Researcher: The target is glutathione S-transferase, and I have two sequences to work from.
Target: MLMDGAEDFRTKYVGMIYQNYDTGKDKYIEELPDRLSKFEAILSHNKSGFLVGDKVSIADYSLFDVLLNHQVLCSSCLDSFPAVKSFVEKMAARPKIKAFLESDAYKKLPINGNGKQ
Starting binder: SLKEFYEAGLEVLGDNEALVEALKKAYEKIKTKNDKDAVEEAKKDLKKAAKKKGNGKVFFSFLRFVLKILEAAFEILFNN

Folding the sequences together gives this model.
């Protein structure tokens, strides 16, 4: 269920990026709060700050990945969603993940295959 | 380093034994062959292992972060 939610979020993003970036980006960003509010509610409710239970899981890494893409798309998009913002910060601070995200190799990777971001 | 990216991938995969084993084999292959074909083969093998585990749609979603780690490993090996 929660993995399906993150996959649906990613599918909408990918559709915008590859199919209608030039004409659909502004409307996509306008609609982001509705999508993010669902994750805000889930993350606020779970005491751990993760999607499920008290330990990090594959669902968290899926959501984290797509949220990173969205911060590039719109740097302010999480400003009104403190639980989502805190989740991104918590995931990014994990030692092995932090090392990866700070690497030159990661920074050289394009966000999407078509160069749009 | 390649080892550090491998360890990050292991963290993401967690207790998923089949995918952890696939990543371990990919790491050894990349370390040995040190070429783009090894990285692409590793990505294909991970996707195949995920598809065999059941509903691959959900599983592919979490693999995207691991696949980014493999792409970064390629950049380290072939920074042309």
């Amino acid at each position: 269920m929660l993995m399906d939610g993150a996959e649906d979020f990613r599918t909408k993003y990918v559709g915008m990026i590859y199919q209608n970036y030039d004409t659909g980006k502004d409307k996509y960003i306008e609609e982001l709060p509705d999508r993010l509010s669902k994750f805000e509610a889930i993350l606020s409710h779970n005491k751990s700050g993760f999607l499920v239970g008290d330990k990090v899981s594959i669902a968290d890494y899926s959501l984290f990945d797509v949220l990173l893409n969205h911060q590039v798309l719109c740097s302010s998009c999480l400003d009104s969603f403190p639980a989502v913002k805190s989740f991104v910060e918590k995931m990014a601070a994990r030692p092995k993940i932090k090392a990866f995200l700070e690497s030159d190799a990661y920074k050289k990777l394009p966000i999407n295959g078509n160069g749009k971001q | 380093s390649l080892k550090e990216f491998y360890e990050a991938g292991l963290e993401v995969l967690g207790d998923n034994e089949a995918l952890v084993e696939a990543l371990k084999k990919a790491y050894e292959k990349i370390k040995t062959k040190n070429d783009k074909d090894a990285v692409e083969e590793a990505k294909k093998d991970l996707k195949k292992a995920a598809k065999k585990k059941g509903n691959g749609k959900v599983f592919f979603s979490f693999l995207r972060f691991v696949l980014k780690i493999l792409e970064a490993a390629f950049e380290i090996l072939f920074n042309n």
Both the structures and the binding outcomes here are computed, by scoring model-generated interfaces, and none is measured.

Researcher: Could I trouble you to assess whether R64->D/A72->M turns this binder into a better or a worse one?

Modeller: A much worse one, by prediction, so the starting design stays the current lead. Both residues sit on the binder's helix 4. R64 lies against the target's R10, like charge near like, while A72 rests on F100 and A105. With both mutations, the model finds no docking it trusts. Aspartate should suit R10 better on charge alone, so the bulkier M72 may be the problem, but this pair can't settle it.

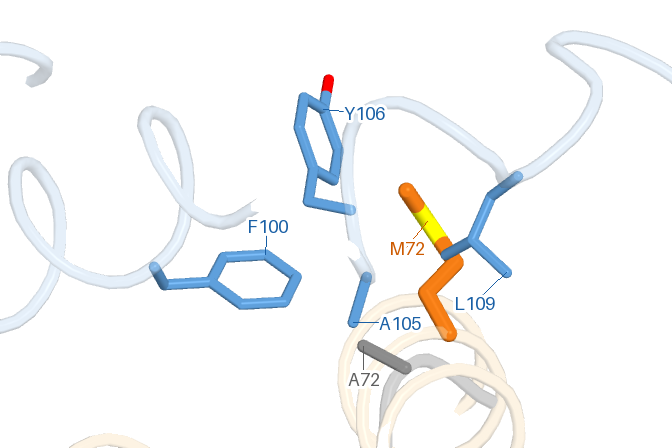
A72->M near target residues F100, A105, Y106 and L109, with the old side chain gray, the new one orange and the target blue; the variant is laid onto the earlier design's pose. These views use one predicted model apiece and draw its polar contacts as dashes; the text counts only contacts that most of the models share.

Researcher: Would you keep the F65->Y/E75->R variant or drop it?

Modeller: Drop it; predicted binding suffers badly. In the lead, F65 on helix 4 is buried among the target's Y61, F64, D65, I97, F100 and L101, and E75, further along, touches A105. The variant yields no reliable pose. A likely reason is that tyrosine brings a polar hydroxyl into a mostly greasy pocket, though E75->R changes at the same time and may share the blame.

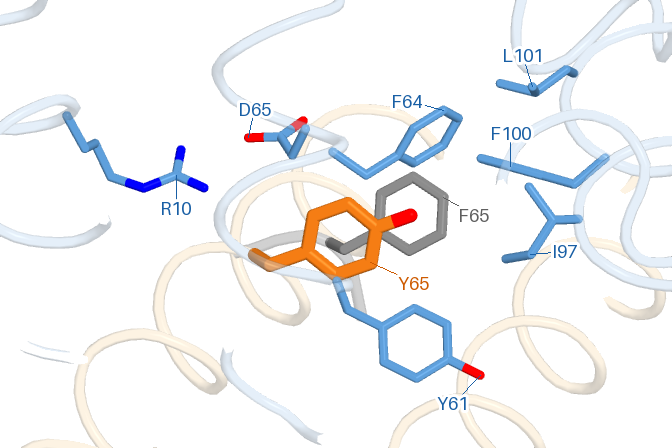
F65->Y, with target residues R10, Y61, F64, D65, I97, F100 and L101.

Researcher: What happens to affinity for the target when K68->L/A72->M is introduced into the binder?

Modeller: Predicted affinity falls steeply, and the lead is unchanged. K68, on helix 4, forms a salt bridge with the target's D65. Leucine has no charge to offer that aspartate, which probably hurts. A72->M again enlarges the residue facing F100 and A105, and again the modelled complex doesn't hold together, but neither mutation has been tested alone.

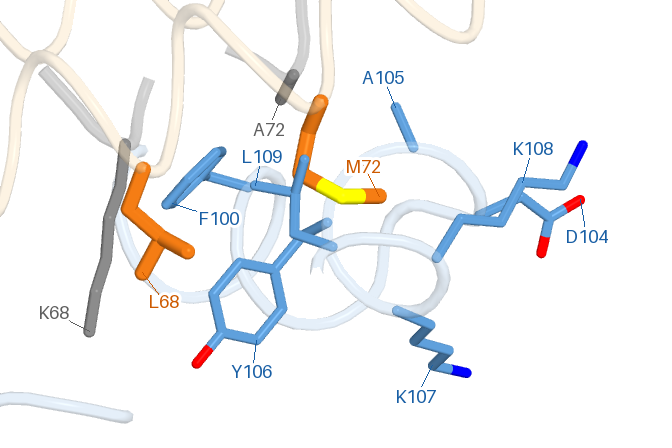
K68->L and A72->M, laid onto the earlier design's pose, with target residues F100, D104, A105, Y106, K107, K108 and L109.

Researcher: Is F62->Y/A72->V tolerated without loss of affinity?

Modeller: Yes, tolerated, with predicted affinity about unchanged; the lead isn't replaced. Y62 keeps F62's contacts with M3, I58 and S62 and adds a hydrogen bond to the backbone of M3. V72 still covers F100 and A105 and also reaches Y106 and L109. Elsewhere, F65 lets go of L101. The contacts don't show why the additions bring no gain, but valine evidently fits at 72.

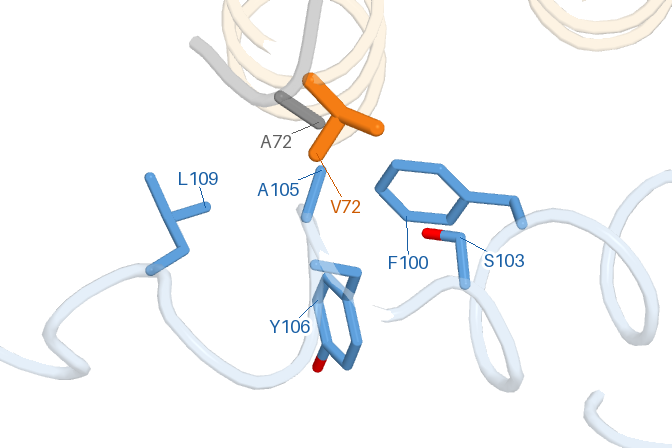
A72->V beside target residues F100, S103, A105, Y106 and L109.

Researcher: I'm working through a panel of designs and would appreciate your view: does E7->D/V58->L/I76->Y make the binder stick better?

Modeller: Yes, predicted binding improves, and this becomes the current lead. The mutated residues themselves change little: D7 on helix 1 stays against the target's K96, L58 in the loop stays on M3, and Y76 on helix 4 only grazes A105, where I76 had packed. Nearby, E11 gains I97 and E75 gains K108, while A8 loses K96. The benefit may come from this small resettling, and it can't be assigned to any one of the three.

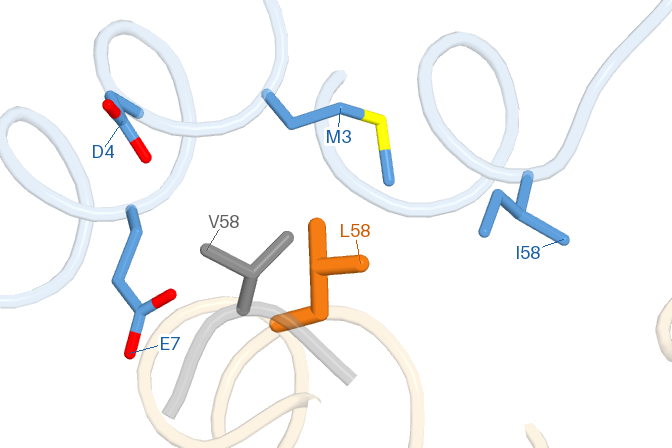
V58->L in the binder's loop, near target residues M3, D4, E7 and I58.

Researcher: Briefly: D7->E/E71->M/E75->R and binding?

Modeller: Impairs it, by prediction, so the lead stands. E7 still meets K96, and M71 on helix 4 still covers L109. The visible change is at 75: the glutamate lay against A105 and K108, whereas the arginine moves to L109. Arginine and K108 are both positive, so repulsion is a plausible cause, though three mutations arrive together.

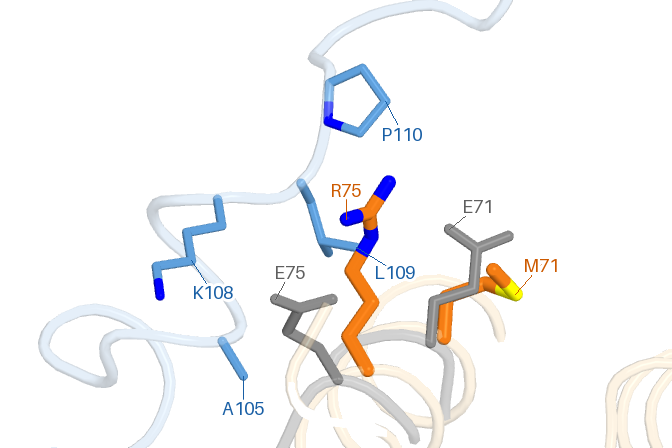
E71->M and E75->R, with target residues A105, K108, L109 and P110.

Researcher: Could I trouble you again: does F59->P/F62->V make the current lead better or worse?

Modeller: Much better, by prediction, and it takes over as the lead. F59, in the loop before helix 4, had no steady contact; P59 packs against the target's M3, E7 and S62. V62 keeps I58 and adds Y61 and S62. Around them, F60 gains a backbone hydrogen bond to E7 and contact with R10, and R64 moves clear of R10 to hydrogen-bond with the backbone of I111. K57 and L58 lose E7 and M3. Perhaps the less bulky pair lets this stretch sit closer, but their shares can't be separated.

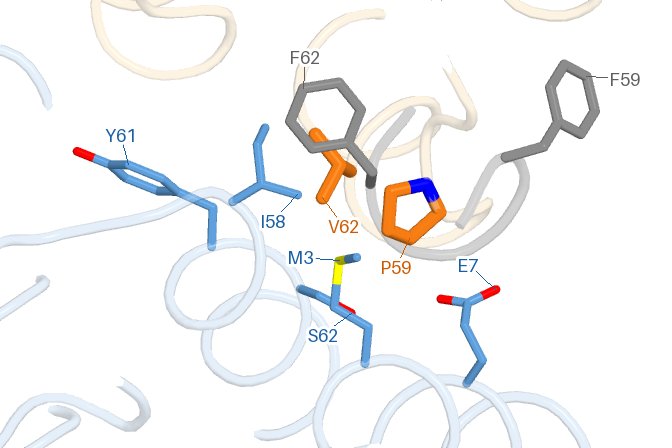
F59->P and F62->V, with target residues M3, E7, I58, Y61 and S62.

Researcher: Would you keep E11->F/L58->W or drop it?

Modeller: Drop it; binding is predicted to suffer severely. E11, on helix 1, makes a salt bridge with the target's R94, a hydrogen bond to Y61, and contacts with Y61 and I97. Phenylalanine can supply neither the charge nor the hydrogen bond, which probably matters most. L58 had only I58 to touch, and whether tryptophan adds to the harm is unclear, since no dependable pose emerges.

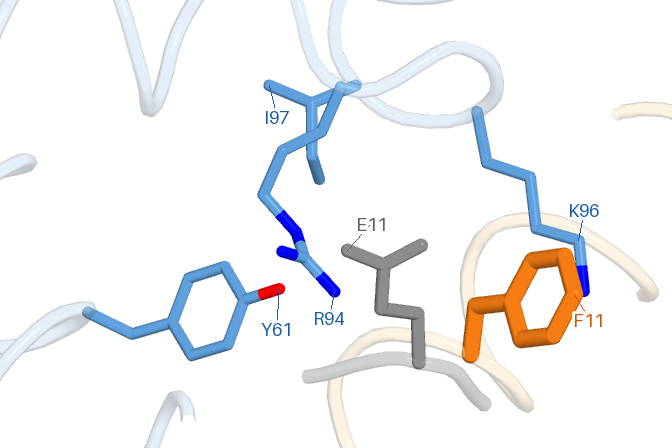
E11->F laid onto the earlier design's pose, with target residues Y61, R94, K96 and I97.

Researcher: What happens to affinity when E11->D/S61->G/R64->P goes into the lead?

Modeller: It drops sharply, by prediction, and the lead remains. D11 keeps the salt bridge with R94 and the hydrogen bond to Y61, but trades I97 for K96. G61 loses its predecessor's hydrogen bonds to E7 and S62 and its packing on S62 and D65, leaving a backbone hydrogen bond to R10. P64 gives up a salt bridge with D65 and hydrogen bonds to N69 and the backbone of I111. The loss of polar partners on helix 4 is the likeliest reason.

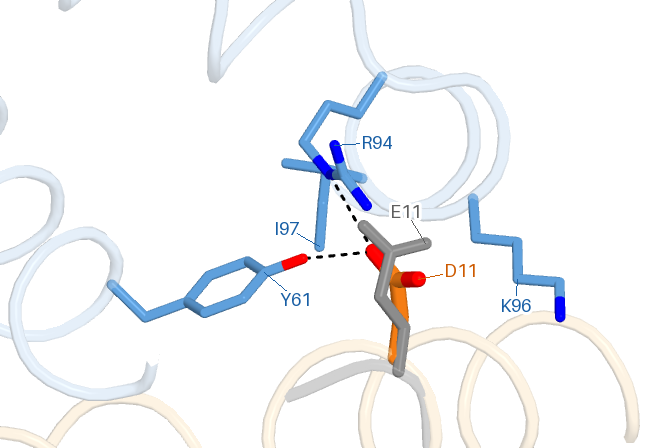
E11->D with target residues Y61, R94, K96 and I97, in the variant that also carries S61->G and R64->P.

Researcher: Is F5->Y/E11->D/R64->P tolerated without loss of affinity?

Modeller: No, some affinity is predicted to be lost, so the lead holds. Y5, on helix 1, keeps F5's packing on F100, S103 and A105 and adds a hydrogen bond to S103. D11 again holds R94 and Y61 but not I97. P64 again touches only R10, and can't replace arginine's charged contact with D65, a probable cost. P59 also comes away from M3 and E7.

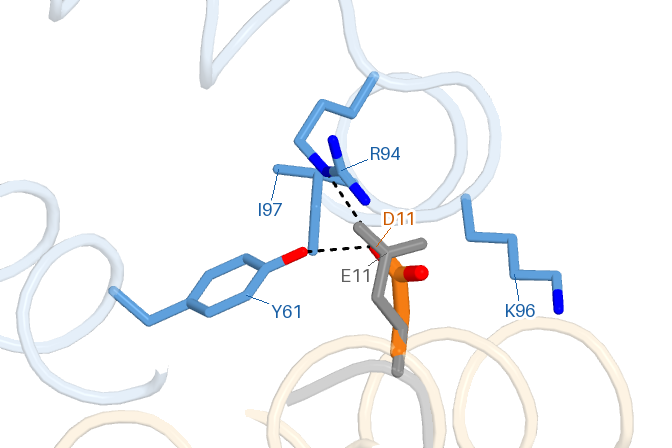
E11->D with target residues Y61, R94, K96 and I97, in the variant that also carries F5->Y and R64->P.

Researcher: Another from my panel: does K57->R/P59->F make the binder stick better?

Modeller: No, it makes predicted binding worse, and the lead stays put. R57 brushes D4 and E7, where K57 had no steady contact. F59 only skims I58, giving up proline's packing on M3, E7 and S62. F60 and S61 both lose backbone hydrogen bonds to E7, and F60 leaves R10. The bulkier phenylalanine may fit this spot poorly, though K57->R isn't ruled out.

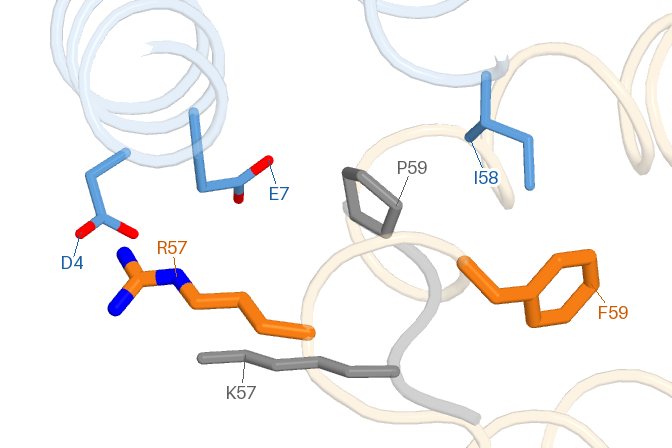
K57->R and P59->F, with the old binder laid onto the new pose and target residues D4, E7 and I58 drawn.

Researcher: Briefly: F5->L/V12->L and binding?

Modeller: Impairs it greatly, by prediction; the lead is kept. Both residues are on helix 1, F5 against F100, S103 and A105, and V12 against Y61. The variant gives no convincing complex. Leucine stays greasy but lacks the aromatic ring that faces F100, a possible reason, though V12->L could also contribute.

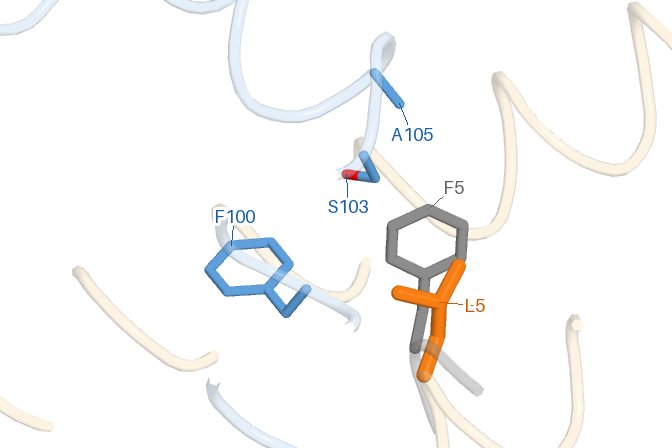
F5->L beside target residues F100, S103 and A105.

Researcher: Could I trouble you to judge E11->D/S61->A: a better binder or a worse one?

Modeller: Far worse, by prediction, so nothing carries forward. D11 keeps the salt bridge with R94 and the hydrogen bond to Y61 but loses packing on Y61 and I97, perhaps because its side chain is shorter. A61 merely grazes E7 and R10, without serine's hydrogen bonds to E7 and S62. Both sites weaken together, so neither can be singled out.

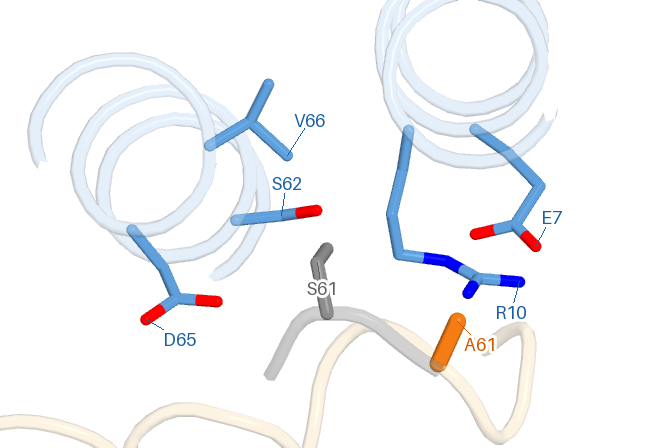
S61->A with target residues E7, R10, S62, D65 and V66, in the variant that also carries E11->D.

Researcher: Would you keep D7->E/Y76->S or drop it?

Modeller: Drop it; binding is predicted to weaken. At the mutated sites little differs: E7 still packs on K96, and S76 grazes A105 just as Y76 did. The losses are elsewhere, where F5 leaves A105, E11 leaves I97 and K68 leaves Y106. The contacts don't explain why those follow. The lead is unchanged.

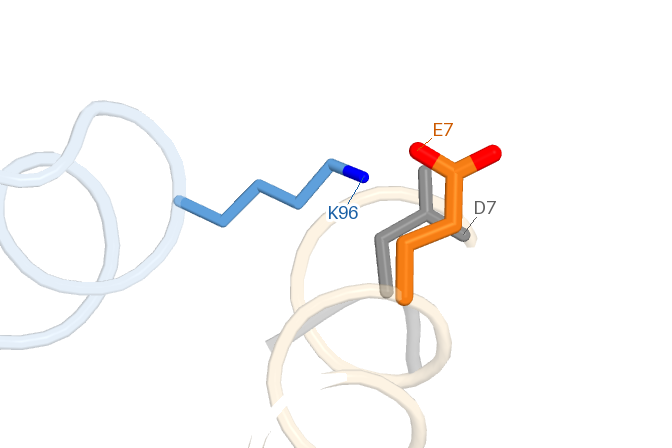
D7->E beside target residue K96.

Researcher: What happens to affinity when E4->V/S61->A is introduced?

Modeller: Predicted affinity rises, and this variant becomes the current lead. E4, on helix 1, had no steady contact, whereas V4 packs on the target's A99 and F100, a sensible match of greasy with greasy. A61 loses serine's side-chain hydrogen bonds but keeps the backbone one to E7 and the packing on S62 and D65. A8 also gains F100, while F65 loses I97. V4 probably helps, though the pair isn't separated.

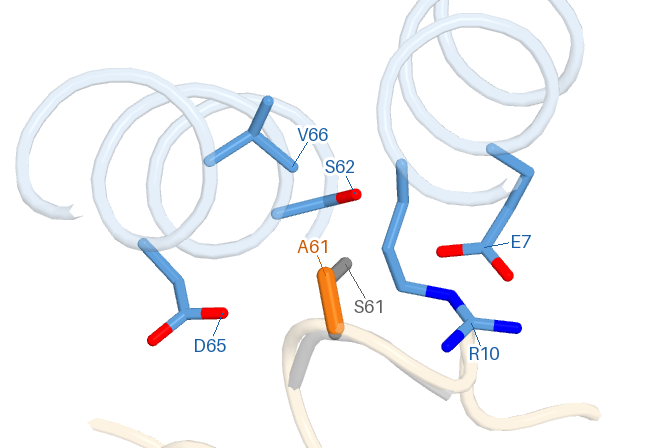
S61->A with target residues E7, R10, S62, D65 and V66, in the variant that also carries E4->V.

Researcher: Is A8->E/E11->L/I69->V tolerated without loss of affinity?

Modeller: No, predicted affinity is largely lost, and the lead stays. A8 and I69 both lie on F100, and E11 holds R94 and Y61. The mutations put a charge beside a greasy ring and remove one opposite an arginine, a poor exchange on both counts. I69->V is milder, but with no trustworthy pose the three can't be told apart.

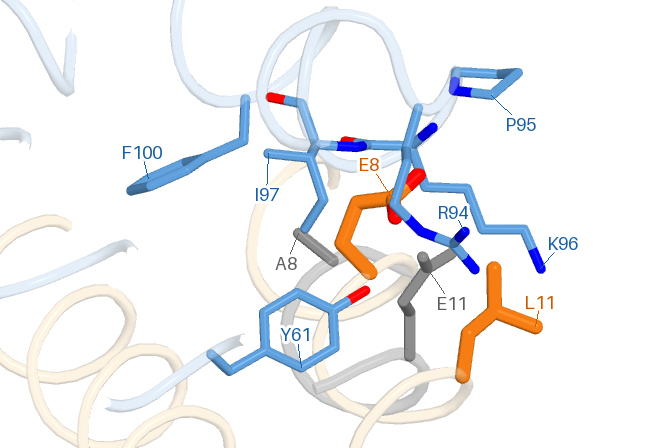
A8->E and E11->L laid onto the earlier design's pose, with target residues Y61, R94, P95, K96, I97 and F100.

Researcher: Which design is the best overall, then?

Modeller: The E4->V/S61->A variant, which also carries E7->D, V58->L, F59->P, F62->V and I76->Y. It is predicted to bind far better than the starting design.
Final binder: SLKVFYDAGLEVLGDNEALVEALKKAYEKIKTKNDKDAVEEAKKDLKKAAKKKGNGKLPFAVLRFVLKILEAAFEYLFNN

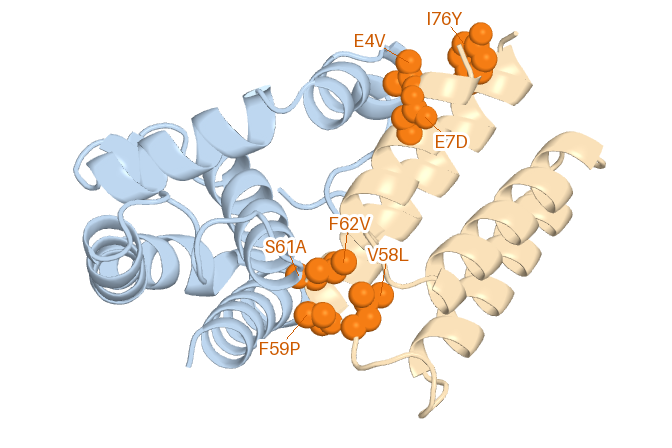
The whole final complex, with the target pale blue, the binder pale orange and the side chains that differ from the start shown as orange spheres.

Researcher: So what does this target want from a binder?

Modeller: The predictions favor a greasy face on helix 1 and helix 4, ringed by well-placed charges. Around the target's F100 and A105, keep phenylalanine at 5, small alanine at 8, isoleucine at 69 and alanine or valine at 72; methionine at 72 appears only in failures. Valine at 4 adds to this patch. Keep phenylalanine at 65.

For charge, keep glutamate at 11 for R94 and Y61; aspartate there preserves those bonds, yet appears only in losing variants. Arginine at 64 serves D65, and lysine at 68 now reaches the backbone of P110 and I111. Acids suit 7, near K96, and 75, near K108.

Where the loop meets helix 4, favor proline at 59 and valine at 62. Position 61 accepts serine or alanine, depending on its partners. Avoid greasy residues at 11, proline at 64 and arginine at 75. Most of these mutations were tried in company, so treat each as a lead to test singly.